# Editing a minibinder against the flagellar secretion chaperone FliS

Target, FliS from Eubacteriales: MALKNPYAKYANERVTTASPAELTLMLYEGAIKFCNIAKLDIEKGELGDAMGNVQKARKIIVELQSTLDFQYPVAKDFDIIYNYIFQLMVTANREHTVEAVDAILVELRELRDAWKQVMKAAKNPT

Starting binder: SIERKMREMQRLLDSDDDESDDDDDDEFFKLMEELKDEYRKMTQIIADFILMQSPEFQKKIQEEAKKFQ

The two are predicted to dock like this:
Amino acid sequence: MALKNPYAKYANERVTTASPAELTLMLYEGAIKFCNIAKLDIEKGELGDAMGNVQKARKIIVELQSTLDFQYPVAKDFDIIYNYIFQLMVTANREHTVEAVDAILVELRELRDAWKQVMKAAKNPT
Amino acid sequence: SIERKMREMQRLLDSDDDESDDDDDDEFFKLMEELKDEYRKMTQIIADFILMQSPEFQKKIQEEAKKFQ
């Protein structure tokens, strides 16, 4: 028995040109930017500024998490990922180390890159 | 307009300043709040895309979620 996707007719219109997808990418990029600045702040010994910038990145992640629609099963997976990133941010603000902020950046870049792949694939459906 | 707000948000992201500017950051978060109805739609779009045969994205998200359980 072959599986068939009943939603194929929506793919090109919703993902490749949808402002929600591009906006979500911008929010991931914003969180990454704040964490990159926090690393520079730590390297300069400006730990208060570093905490503030990690908290700005956290505000973006919390907002994205708050908009998840749990009638869709994939929301559960994103919720787990966002909770983990939140915990990495708590750790970074406790430890004040570049290494702790880099752990956040690894996960944010994974999400950003996966999102870019989604947008690229939707633009060029087979 | 949504397009104008997204263009302004992109301008704030593209800034060459490697230091935070509280006024620019406040504007970024103001725009984020004003655009909330747009990114609220993303769970549905992702779910539709996963159903529409993006097995690599679904696998990646599931693998990331597994790391954290």

All structures and binding outcomes here are computed predictions rather than measurements.

## L13Y + I45Y

Each variant edits the best binder so far, called the template. In the starting template, L13 rests against target M26 and E29, and I45 against target P20. With tyrosine at both positions, predicted affinity falls sharply.

Y13 keeps leucine's partners and adds a backbone hydrogen bond to target K33, while Y45 shifts to target A21. The rings may be too bulky, though either edit could be responsible. The template stands.

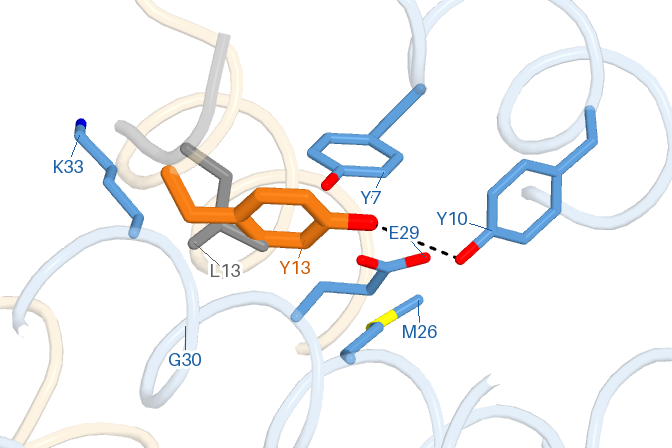
L13Y near target M26, E29 and K33, with the old side chain gray, the new one orange and target residues blue. In every panel, a dashed line is a polar contact in that particular model; the description keeps to bonds found in a majority of the models.

## F29I + A65Q

Binder F29 lies against target F34, K56, K59 and I60, and binder A65 against target D77 and I80. This variant is less likely to bind, by the model, and is dropped.

Q65 retains alanine's contacts, but I29 no longer reaches target F34 or I60. A shorter, branched side chain probably covers this hydrophobic patch poorly, although Q65 may contribute too.

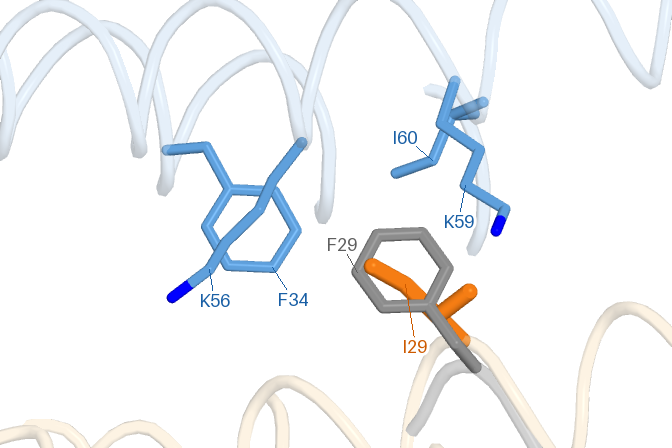
F29I with target F34, K56, K59 and I60.

## L13W + M52Y

Binder L13 touches target M26 and E29, while binder M52 meets target Y7 and A11. Predicted binding is much weaker, so neither edit is kept.

W13 leaves target M26 and lies along E29, G30 and K33; Y52 finds no stable partner. Both aromatic replacements at position 13 accompany large losses, suggesting that leucine's size suits the site.

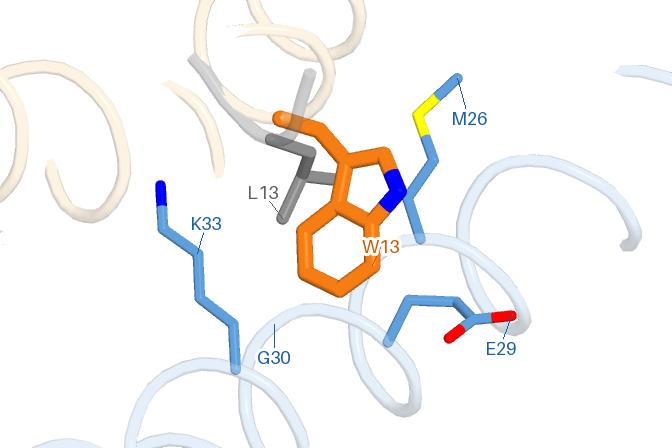
L13W with target M26, E29, G30 and K33.

## D25E + Q44N

Binder D25 sits against target F34 and forms a salt bridge with target K56. Binder Q44 rests on target Y72. The pair is predicted to diminish binding greatly and is discarded.

E25 preserves aspartate's contacts, but neighboring binder D22 loses its own bridge to target K56. N44 only grazes target D69 and Y72. The longer acid may disturb the arrangement of charges around the lysine.

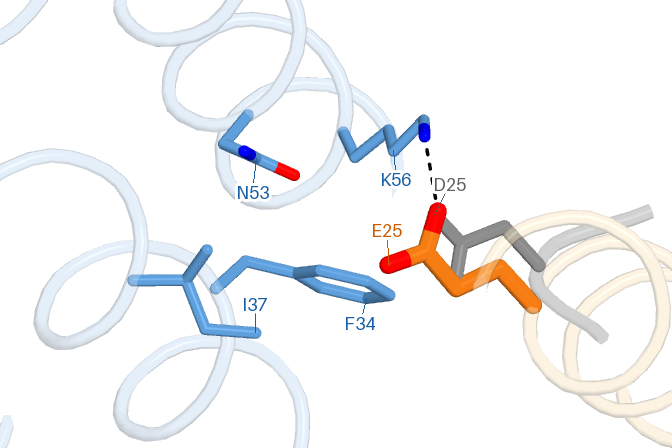
D25E with target F34, I37, N53 and K56.

## E19D + A65V

Binder E19, in a loop, brushes target I37, and binder A65 contacts target D77 and I80. Predicted affinity falls, leaving the template unchanged.

D19 has no lasting contact, and V65 keeps alanine's partners, so the contacts explain little. Valine favors helices less than alanine does, and both larger residues tried at 65 accompany losses, so a small one may fit best.

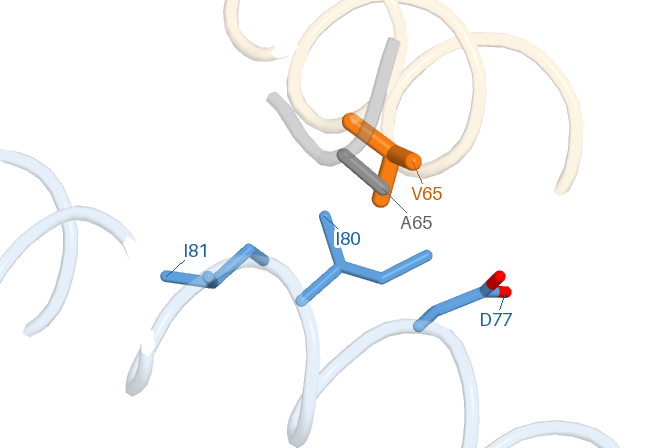
A65V with target D77, I80 and I81.

## I2T + M6E

Binder I2 has no steady partner, whereas binder M6 spreads across target S19, E22, L23 and M26. By the model, this variant is less likely to bind, and it is set aside.

T2 also stays off the target. E6 touches only target A18 and L23. The likelier cause is placing a charge where methionine covered a partly nonpolar surface, near the like charge of target E22.

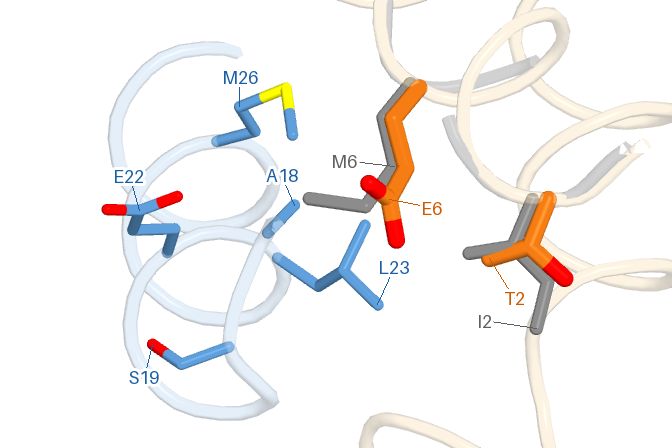
M6E and I2T with target A18, S19, E22, L23 and M26.

## Y39F + M42L

Binder Y39 lies against target L23, L27, E63 and T67, and hydrogen bonds to E63. Binder M42 touches target P20, A21 and W115. Predicted binding is weaker, and the template stays.

F39 keeps the packing but lacks the hydroxyl for the hydrogen bond. L42 trades target A21 for T24. Either the missing bond or leucine's branched shape could account for the loss.

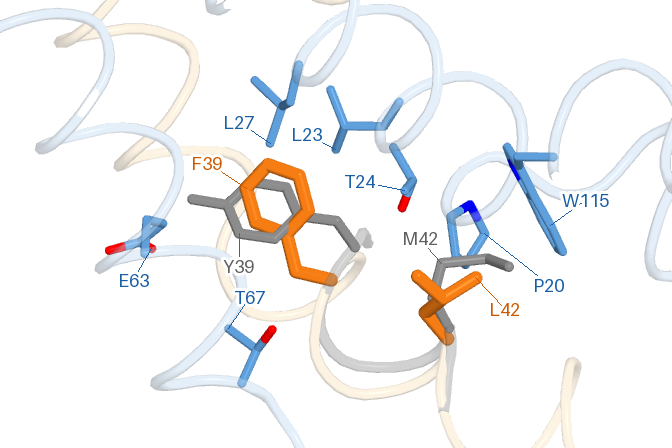
Y39F and M42L with target P20, L23, T24, L27, E63, T67 and W115.

## F29M + I61V

Binder F29 covers target F34, K56, K59 and I60; binder I61 meets target D77, F78 and I81. Predicted affinity falls steeply, and both edits are dropped.

M29 reaches all of phenylalanine's partners, while V61 loses target I81. Farther away, binder M9 and Q10 lose hold of target M26. Both replacements of F29 accompany losses, so its rigid ring may matter, though the shorter valine could share responsibility.

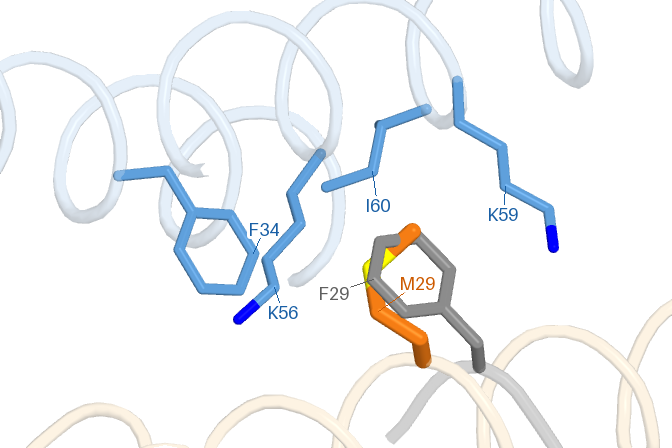
F29M with target F34, K56, K59 and I60.

## R40K + M52N

Binder R40 rests on target T67, and binder M52 on target Y7 and A11. Predicted binding is essentially unchanged, so the template is retained.

K40 preserves both the charge and the contact. N52 lets go of the target at no apparent cost. Methionine's contacts there seem dispensable, which points toward L13W as the cause of the loss with L13W + M52Y.

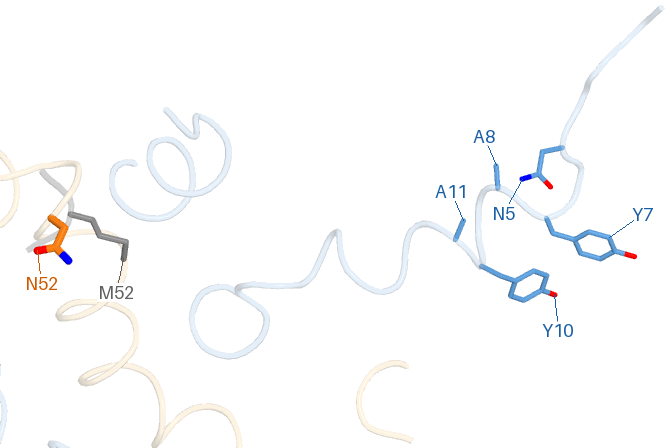
M52N near target Y7, Y10 and A11.

## D18K + F68G

Binder D18 touches target L40, and binder F68 lies on target I80, I81 and Y84. The variant is about as likely to bind, by the model, and is not adopted.

K18 still meets target L40 despite the reversed charge. G68 only skims target Y84, and binder I61 loses target I81. Packing near the binder's end apparently contributes little in this template, unless the lysine compensates.

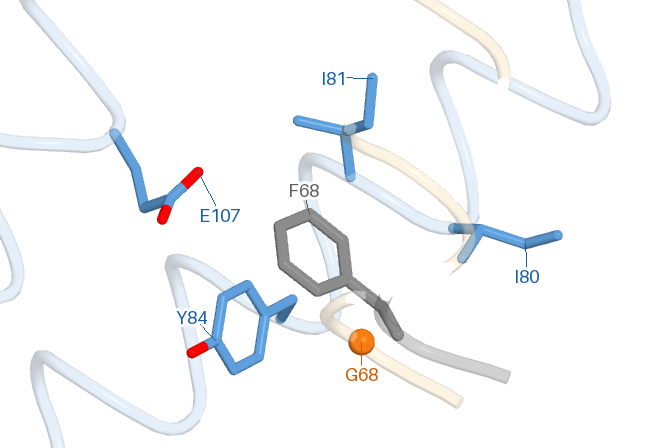
F68G with target I80, I81, Y84 and E107.

## A47F + L51D

Binder A47 contacts only target Y72, and binder L51 grazes target Y7. Together the edits are predicted to boost binding, and this variant becomes the template.

F47 extends among target L68, Y72, V74, A75, F78 and W115, while D51 sits lightly by target Y72 and P73. Binder T43 and Q44 gain hydrogen bonds to target T67 and D69, respectively. The ring probably fills a hydrophobic pocket that alanine left empty, although the edits are not tested separately.

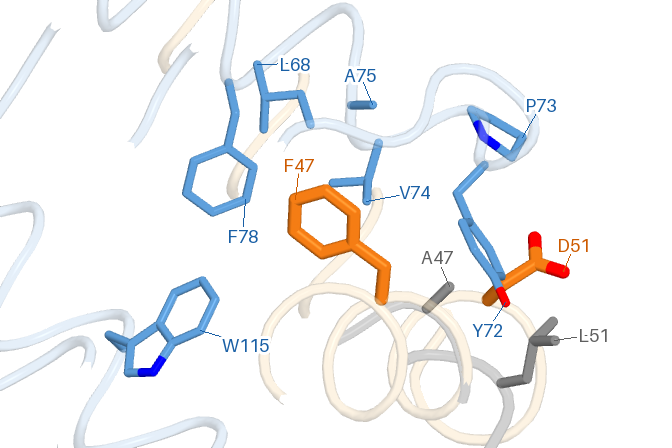
A47F and L51D with target L68, Y72, P73, V74, A75, F78 and W115.

## I45E + E64H

In this template, binder I45 touches target Y10, and binder E64 sits close to the like charge of target E110. Predicted affinity rises, and both edits carry forward into the new template.

E45 makes no stable target contact. H64 lies against target I81 and E110 and hydrogen bonds to E107. Replacing an acid with a hydrogen bond donor plausibly relieves repulsion at this acidic patch, though E45 may help as well.

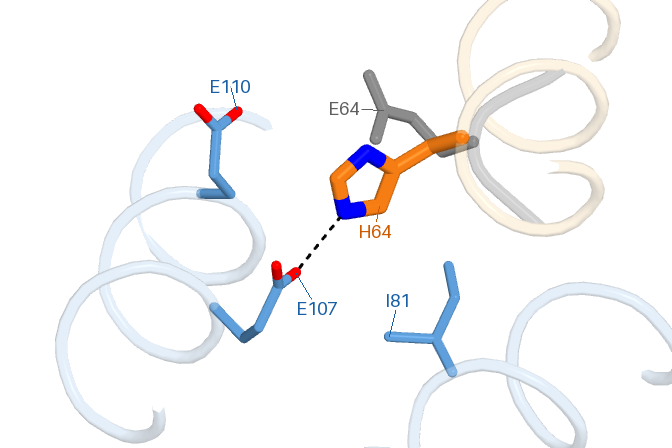
E64H with target I81, E107 and E110.

## Q44N + K67R

Binder Q44 now hydrogen bonds to target D69 and rests on Y72; binder K67 has no steady partner. Predicted affinity holds about level, so the template stays.

N44 keeps target Y72 but loses the hydrogen bond, while R67 forms salt bridges with target E107 and E110. These effects may cancel, or both may be small. Tolerance of N44 here casts suspicion on D25E in the earlier pairing, though the template differs.

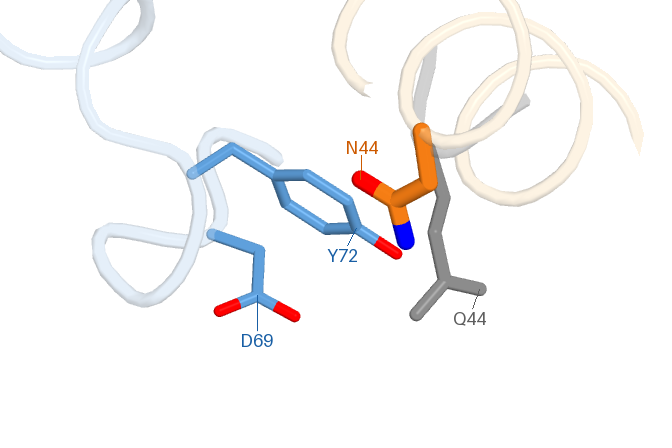
Q44N with target D69 and Y72.

## D16R + F68P

Binder D16 brushes target K33, and binder F68 contacts target I81, Y84 and E107. This variant is far less likely to bind, by the model, and is discarded.

R16 grazes target K33 and I37, and binder S15 loses its hydrogen bond to K33. P68 has only a backbone hydrogen bond to target Y84. Since glycine was tolerated at 68 earlier, losing the ring seems an insufficient explanation. Proline may distort the helix, or arginine may be repelled by the target lysine.

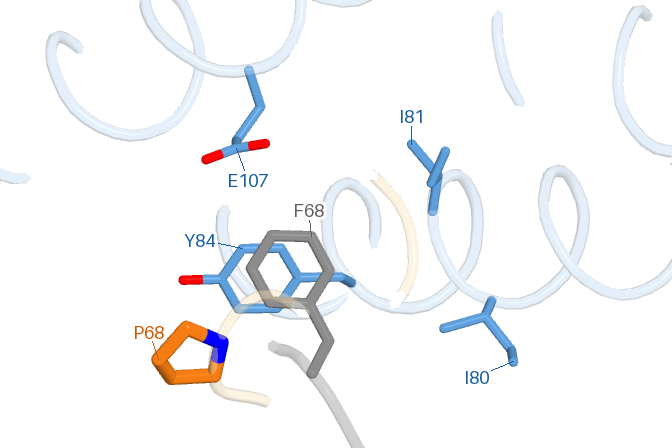
F68P with target I80, I81, Y84 and E107.

## R40E + K67R

Binder R40 leans on target T67, while binder K67 is unengaged. Predicted binding barely moves, and neither edit is kept.

E40 still touches target T67, and R67 bridges to target E110. Arginine, lysine and glutamate all make the contact from position 40, so charge seems unimportant there. Again, salt bridging by R67 brings no net predicted gain.

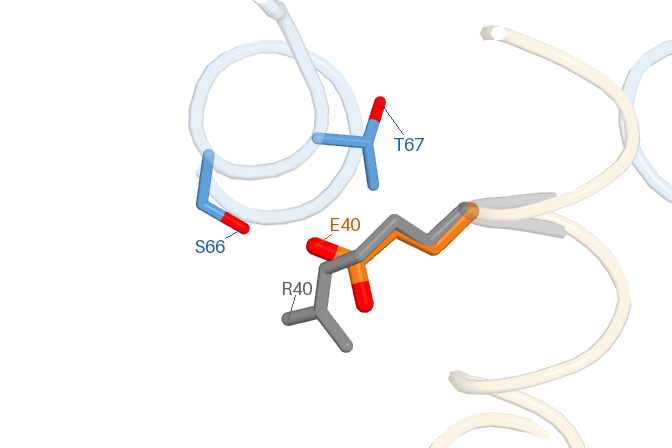
R40E with target S66 and T67.

## D48E + Q58M

Binder D48 rests on target Y72, and binder Q58 just reaches target D77. By the model, the variant is no more or less likely to bind, so the template remains.

E48 keeps target Y72, M58 picks up target V74, and binder H64 slips off target E110. The added hydrophobic contact may be too peripheral to matter.

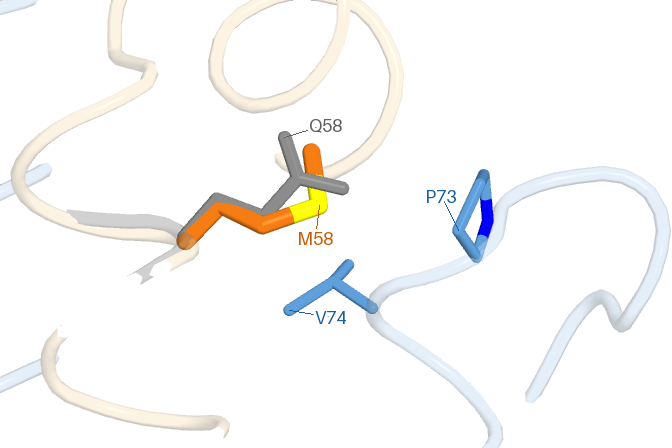
Q58M with target P73 and V74.

## M42L + F49K

Binder M42 touches target P20 and A21, and binder F49 covers target V118, A121 and A122. The edits are predicted to diminish binding severely and are dropped.

L42 trades target A21 for L23, K49 only brushes target A122, and binder Y39 loses its hydrogen bond to target E63. Lysine is probably a poor cover for this nonpolar patch. M42L may also contribute, since both variants containing it lose ground.

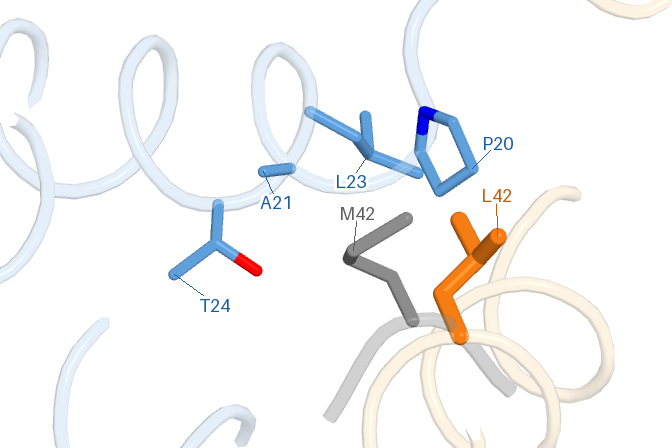
M42L with target P20, A21, L23 and T24.

## D17G + D22E

Binder D17 lies against target K33, and binder D22 forms a salt bridge with target K56. Predicted affinity stays much the same, and the template is unchanged.

G17 leaves target K33 and skims I37, while E22 keeps the bridge. The loop contact appears expendable, and either acid seems to serve at 22.

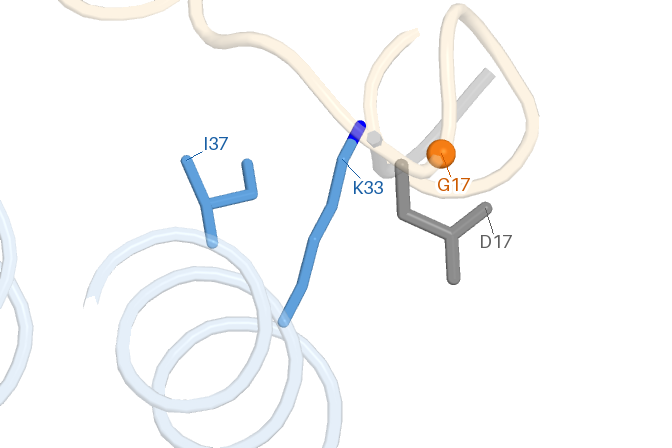
D17G with target K33 and I37.

## What the target wants from a binder

The best design carries A47F + L51D + I45E + E64H. Its predicted binding is much stronger than the starting binder's, and its modelled interface is confident.

Final binder: SIERKMREMQRLLDSDDDESDDDDDDEFFKLMEELKDEYRKMTQEIFDFIDMQSPEFQKKIQEHAKKFQ

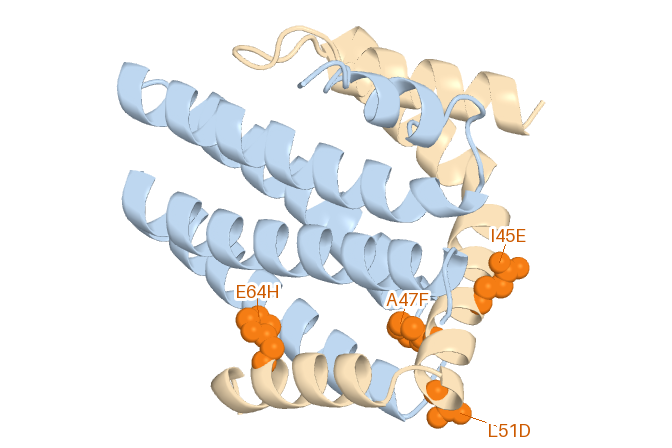
The final complex, with the target pale blue, the binder pale orange and side chains that differ from the start as orange spheres.

The predictions favor a large aromatic at binder position 47, in the pocket bounded by target L68, Y72, V74, A75, F78 and W115. They also favor a hydrogen bond donor such as histidine at 64, rather than an acid beside target E107 and E110. Every edit was paired, so individual roles remain inferences.

Elsewhere they favor keeping the binder's hydrophobic cover: M6 and L13 on target M26, F29 on target F34 and I60, M42 on target P20 and A21, F49 on target V118 to A122, and I61 on target F78 and I81. Binder Y39 suits target E63, the short acid D25 suits target K56, and a small residue seems best at 65. Binder positions 17, 18, 40, 48, 52, 58 and 67 appear more permissive.

The changes to avoid, by the model, are charges on the nonpolar patches under binder 6 and 49, bulky aromatics at 13, and possibly arginine at 16 or proline at 68.